Interviewer: What is the target, and where does the binder sit?

Designer: It is Rhola_00005160, a UPF0102 protein from Actinomycetota. The binder, a nanobody, covers its N-terminal helical region and neighboring strands. All structures and effects on binding here are computed rather than measured, so they may be mistaken.

Interviewer: The target sequence is: MAQNQIVGKYGEDLAEQYLRDRGYQIVDRNWRCASGEIDLVASHHGRYIFVEVKTRNGSGFGHPFEAITAQKVARMRRLVSQWCLANQKSGVDVRLDAIAVLISGGRVAVEHLKQVF

The starting nanobody is: QVQLVETGGGLVQPGGSLKLSCAASGSTSSIVLTGWYRQAPGKQRELVATMSSTGRTYSEDSVKGRFTISRDNAKNTVYLQMNSLKPEDTAVYYCNAVARASNYYEYWGQGTQVTVSS

The two are predicted to dock like this:
């Protein structure tokens, strides 16, 4: 994979570990359907958590998740519905999160934004 | 704190193989991610391969199918098996680890030279 792709996978591995350290169980990763991809799916306290991960290097300072539009929310909710259908998880409690990974100056900062979609 | 020491670099002919080792010491139970980087003359340091705490691995396109990252948890050692070496693989190879403290920190080895030449 190209450098930006391998750096993204590096960030996804950190996000996964961040969640595991906090008692989340990782259920799926890089799940794909015809309409897109979900980066991480986890379970925590009987809830399914769907996570978008973005990784930024120190040269690109800025907010990891700019304005979350109604269009982006609708797209993420459609992906979650497809995952629930494919995995026979109708009627389950869900939460849609974002994780930002910032790599700068030997530091790796992880920011977990809960229920942002 | 984590210390990383690379070994196994050297001079090798095209088509040859080398196995790099990265021995970790100190607070090794805090390590959550390991990887290998390289820096060729006149180029920026690049991520070559990574391994997560669960054993998930990724490798950069130019080394895919030739380089394999692995580990021995009992020895706190990460390896890079390099096969079918090419002159363009000539670089200093650095071991990297991300460790958990109050936040996450990257740690680096001193590097080991790999030279692929006739």

What does the site offer?

Designer: The target's helical face presents hydrophobic Ile6, Tyr10 and Leu14 among polar and charged residues such as Asp13, Glu16, Gln17 and Asp21. Alongside lies a strand carrying Val108 and Val110. Nanobody numbering is sequential along the chain, and each trial is compared with the reference, meaning the best design so far.

Interviewer: What happens with Y58N, in CDR2?

Designer: Predicted affinity increases, and this becomes the reference. The binder's Tyr58 lies against the target's Met1, Ile6 and Lys9. Asn58 keeps the Lys9 contact and hydrogen-bonds to target Asp13, while binder Tyr104 loses its hydrogen bond to target Asp21. A small polar group may suit these charged neighbors better than a ring, though the Asp13 bond does not persist in later models.

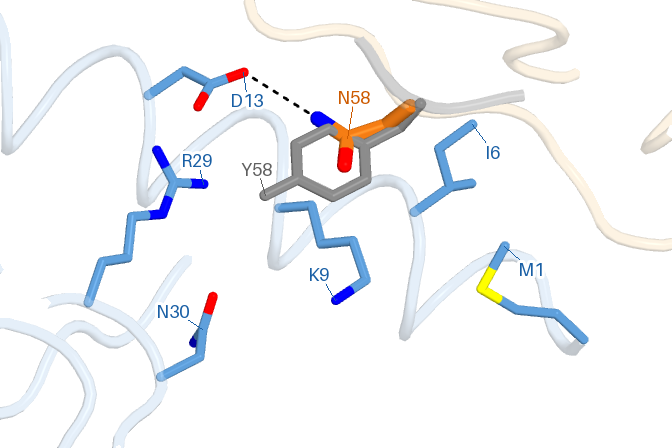
Y58N near target Met1, Ile6, Lys9 and Asp13, with the old side chain gray, the new one orange and target residues blue. Only one of the repeated predictions is pictured each time, with dashes for its possible hydrogen bonds; the text goes by what most predictions agree on, which may be fewer bonds.

Interviewer: And R56S, in the same loop?

Designer: It is expected to reduce affinity. The binder's Arg56 forms salt bridges with target Asp13 and Glu16, despite resting against the similarly charged Arg29. Serine, short and neutral, makes no lasting contact. Binder Tyr104 regains its bond to target Asp21, but that apparently cannot make up for the lost charge pairing.

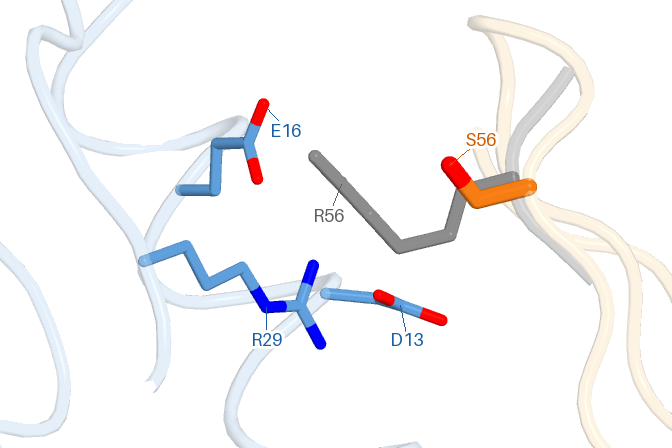
R56S beside target Asp13, Glu16 and Arg29.

Interviewer: How does S59V fare?

Designer: Predicted affinity is about the same, so the reference stands. This CDR2 serine only grazes the target's Met1 and Ile6, and valine just brushes Ile6. The position seems too peripheral for a more hydrophobic side chain to add much.

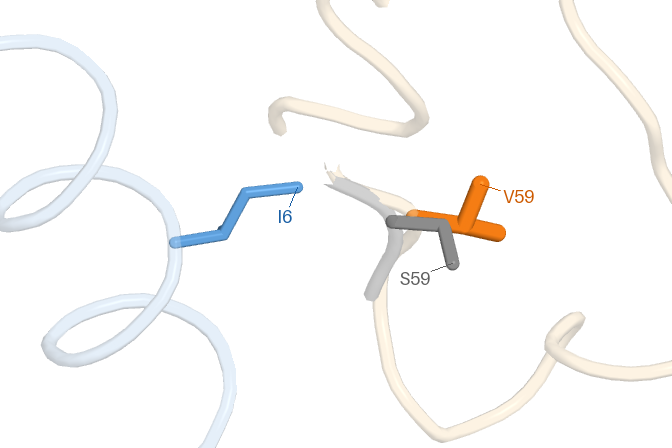
S59V with target Ile6.

Interviewer: What about Y105T, in CDR3?

Designer: The calculation favors it, and it is carried forward. The binder's Tyr105 rests on target Arg107, whereas threonine hardly reaches the target, skimming Gly106. Next door, binder Tyr104 gains contact with target Leu14 and a hydrogen bond to the backbone of Tyr18. Removing one ring may let the neighboring ring settle more closely.

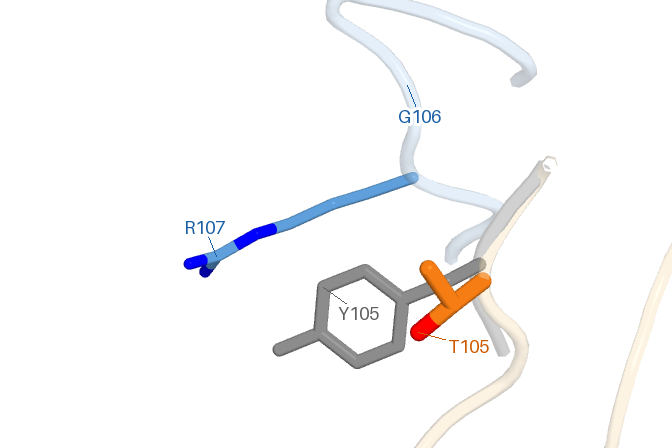
Y105T next to target Gly106 and Arg107.

Interviewer: What does E106Q do?

Designer: It is expected neither to help nor to hurt, and is not kept. Like the CDR3 glutamate, glutamine contacts target Gly106 and Val108 and forms a main-chain hydrogen bond with Gly106. It adds a bond to the backbone of target Gly105, to no evident benefit. The negative charge looks dispensable here.

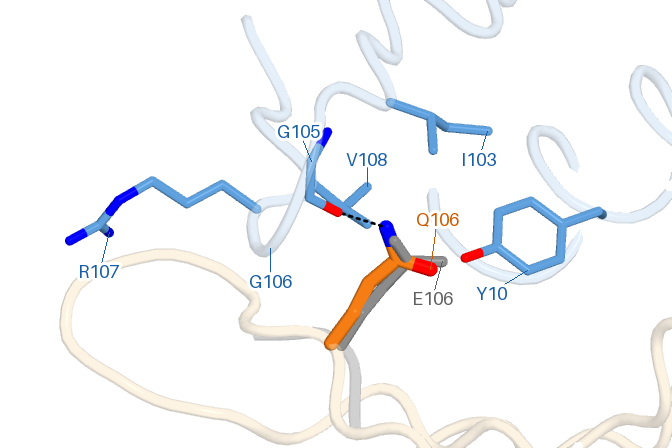
E106Q with target Tyr10, Gly105, Gly106 and Val108.

Interviewer: Take R56K+N58R together.

Designer: That design is far less likely to bind, by the model. In the binder, Lys56 lacks arginine's salt bridges to target Asp13 and Glu16 but remains near the positive Arg29. Arg58 gives up asparagine's contacts with target Met1 and Ile6, pairs with Asp13 and lies against Lys9, another positive residue. Charge in this region probably needs precise placement, although the two mutations' effects cannot be separated.

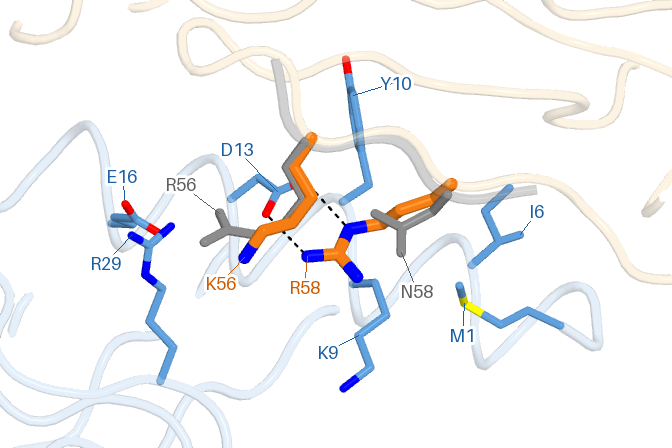
R56K+N58R among target Lys9, Asp13, Glu16 and Arg29.

Interviewer: Back in CDR3, what about E106T?

Designer: The calculation shows no real preference, so glutamate stays. Threonine loses contact with target Val108, but keeps the main-chain bond to Gly106 and adds another bond to that residue's backbone. Farther off, binder Asn58 and Asp61 let go of target Met1. As with glutamine, the identity of this side chain seems to matter little.

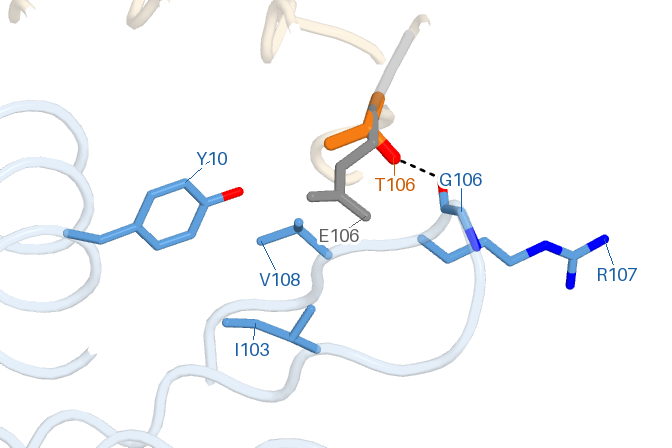
E106T with target Tyr10, Gly106 and Val108.

Interviewer: How does L33M, in CDR1, turn out?

Designer: Predicted affinity barely moves, and leucine is retained. The binder's Leu33 sits on target Tyr10 and Leu14. Methionine covers both and also reaches Asp13, while binder Tyr104 slips off target Leu14. Either hydrophobic side chain appears adequate for this patch.

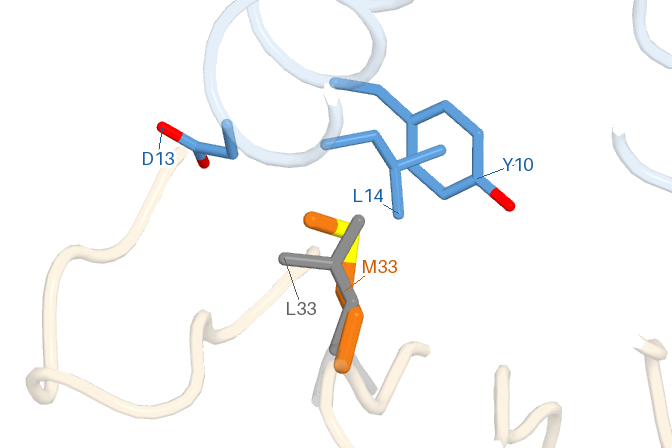
L33M against target Tyr10, Asp13 and Leu14.

Interviewer: What is the outcome for R56W?

Designer: It is expected to hurt a great deal. The binder loses its arginine's salt bridges to target Asp13 and Glu16, and tryptophan finds no stable contact in their place. Binder Glu46 also leaves target Gln3, and binder Tyr104 leaves target Leu14. Bulk, it seems, is no substitute for a positive charge facing those acids.

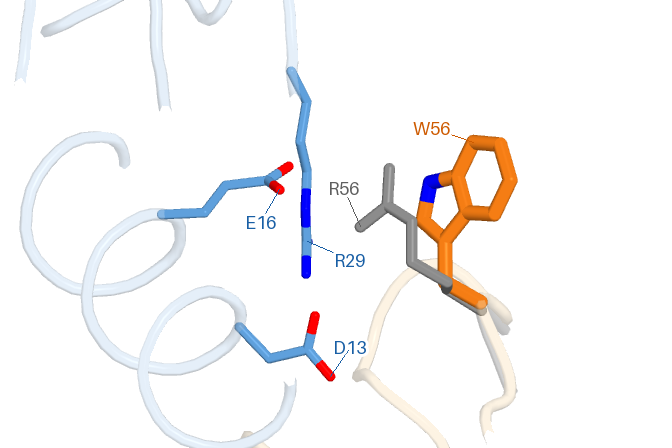
R56W near target Asp13, Glu16 and Arg29.

Interviewer: And N96D+V98I, both in CDR3?

Designer: The pair is expected to enhance affinity and joins the reference. Binder Asp96 keeps asparagine's hydrogen bond to target Tyr10 and now also presses against that residue. Binder Ile98 retains valine's contacts with target Tyr10 and Leu14 and extends to Ile103 and Val108. The backbone of binder Gly35 also gains a hydrogen bond to Tyr10.

Some bonds disappear, including CDR3's main-chain pairing with target Gly106 and Val108. Fuller hydrophobic packing and a better-held Tyr10 plausibly outweigh that, but neither mutation can be credited alone.

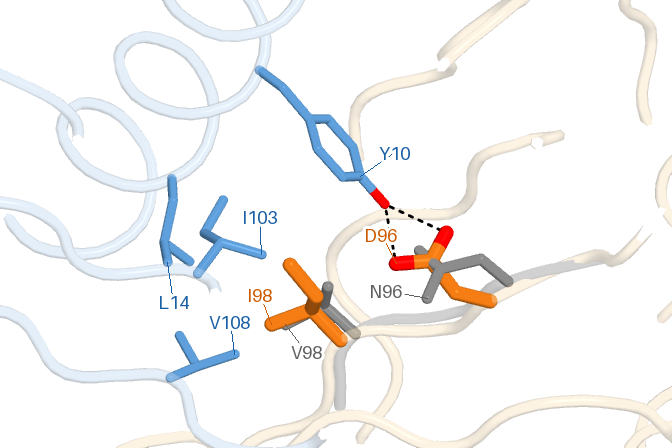
N96D+V98I with target Tyr10, Leu14, Ile103 and Val108.

Interviewer: What comes of S53G, in CDR2?

Designer: By the model, it is about as likely to bind as the reference, and it is not adopted. The binder's Ser53 hydrogen-bonds to target Gln17, which glycine scarcely meets. That bond may be worth little because water can satisfy the same polar groups.

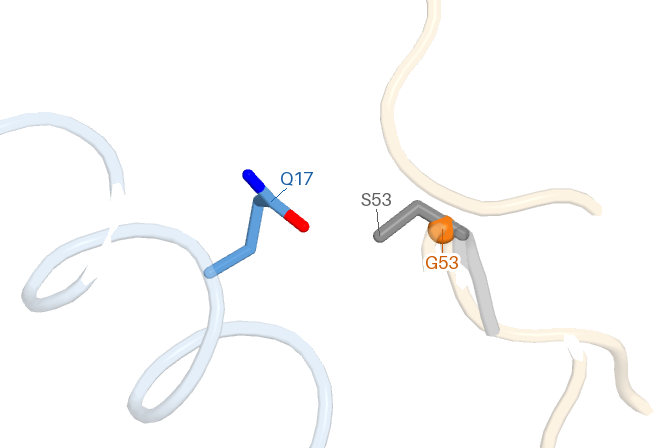
S53G beside target Gln17.

Interviewer: What about N103D?

Designer: Expected affinity is essentially unchanged, so asparagine remains. This CDR3 residue has only glancing contact with target Ala109 and Val110, and aspartate has none that lasts. Binder Ile98 loses touch with target Leu14, without apparent cost. Position 103 of the binder probably lies at the fringe of the interface.

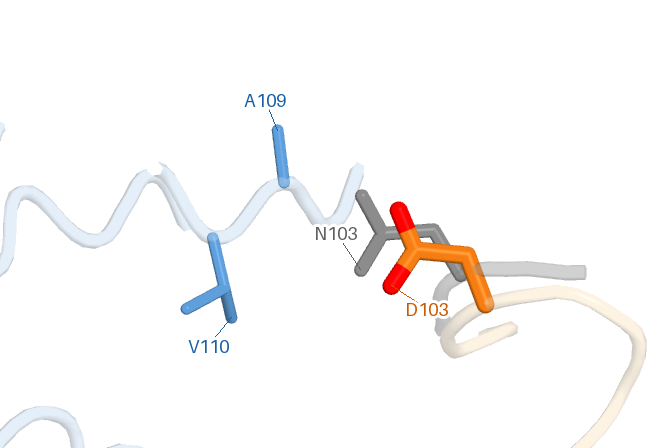
N103D near target Ala109 and Val110.

Interviewer: How does R56I compare?

Designer: The calculation disfavors it. Isoleucine cannot reproduce the binder arginine's salt bridges to target Asp13 and Glu16, and it forms no consistent contact of its own. Like the serine and tryptophan results, this suggests that arginine's charge and reach outweigh any repulsion from target Arg29.

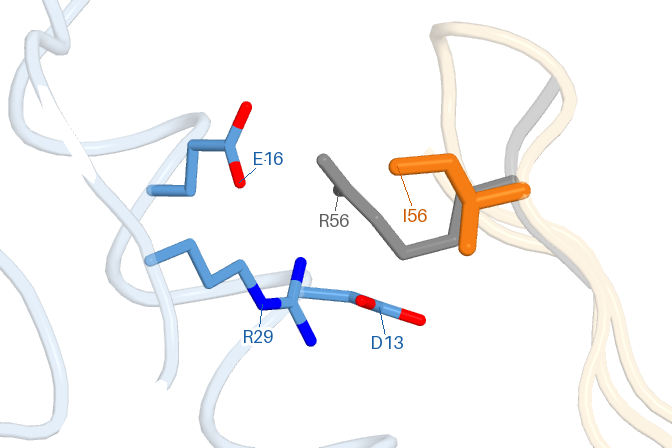
R56I with target Asp13, Glu16 and Arg29.

Interviewer: What happens with T50G+S59K, in CDR2?

Designer: Predicted affinity decreases. The binder's Thr50 nestles against target Ile6 and Tyr10, while glycine keeps only a faint contact with Tyr10. Lys59, much like the serine it replaces, stays marginal, brushing target Met1 and Ile6. Binder Asn58 also loses target Ile6, and binder Asp96 no longer presses on Tyr10. A gap left by the threonine is a reasonable explanation, but a cost from the lysine cannot be excluded.

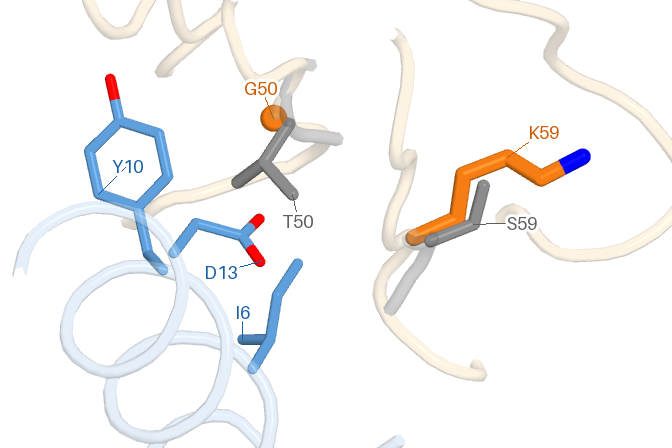
T50G+S59K near target Ile6, Tyr10 and Asp13.

Interviewer: And S52R, also in CDR2?

Designer: It is expected to reduce affinity sharply. The binder's Ser52 fits against target Asp13. Arginine forms salt bridges with Asp13 and Glu16, but also approaches the target's positive Arg20 and Arg29. Meanwhile binder Arg56 loses its bridge to Glu16, and binder Ser53 its bond to target Gln17. The added arginine probably competes for acids that are already paired, while bringing crowding and repulsion.

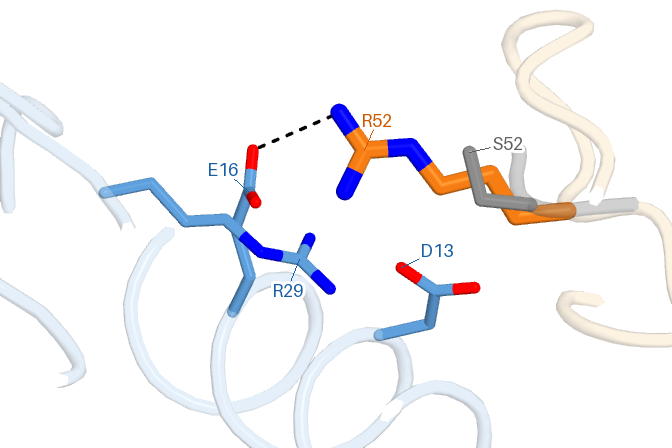
S52R with target Asp13, Glu16 and Arg29.

Interviewer: What does I98G do?

Designer: Binding becomes far less likely, by the model. The binder's Ile98 fills the space among target Tyr10, Leu14, Ile103 and Val108. With glycine, the complex cannot be placed reliably, so there are no new contacts to describe. Losing the side chain presumably empties a hydrophobic pocket and may also loosen CDR3.

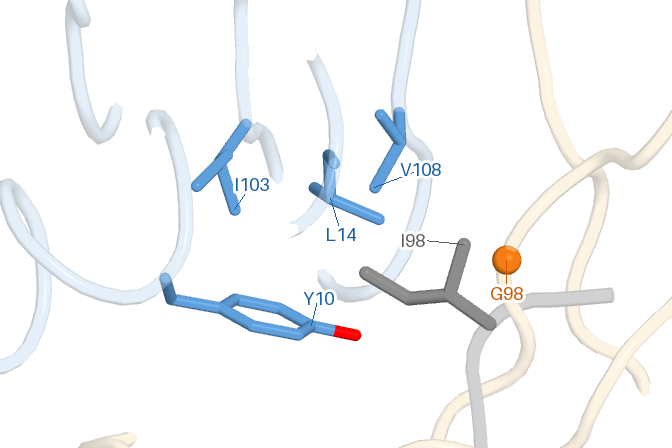
I98G with target Tyr10, Leu14, Ile103 and Val108.

Interviewer: Which design comes out best overall?

Designer: The one carrying Y58N+N96D+V98I+Y105T. It is much more likely to bind than the starting nanobody, by the model, and its interface is predicted with confidence.

Its sequence is: QVQLVETGGGLVQPGGSLKLSCAASGSTSSIVLTGWYRQAPGKQRELVATMSSTGRTNSEDSVKGRFTISRDNAKNTVYLQMNSLKPEDTAVYYCDAIARASNYTEYWGQGTQVTVSS

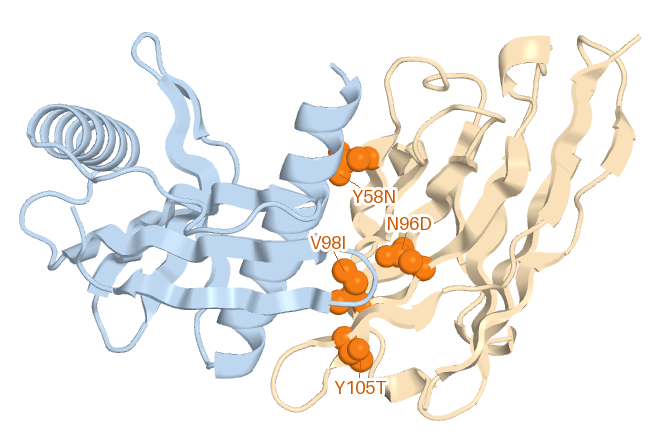
The whole final complex, with the target pale blue, the binder pale orange and side chains that differ from the start as orange spheres.

Interviewer: So what does this target want from a binder?

Designer: The predictions favor close hydrophobic packing where the target's helix meets its strands. Binder Ile98 fills the pocket, Leu33 or methionine covers target Tyr10 and Leu14, and Leu47 and Thr50 rest on target Ile6 and Tyr10. Binder Asp96 supplies a hydrogen bond to that tyrosine. Farther along, binder Tyr104 lies across target Leu14, Tyr18, Val108 and Val110, and binder Arg100 pairs with target Asp21, though neither binder residue is varied here.

They also favor arginine at binder position 56, reaching target Asp13 and Glu16, with a small residue at 52, and asparagine at 58 and threonine at 105 rather than tyrosines. Binder positions 53, 59, 103 and 106 tolerate the single mutations tried. What the predictions argue against is replacing Arg56, crowding more positive charge around it, or stripping away the side chains that pack against the target's Tyr10.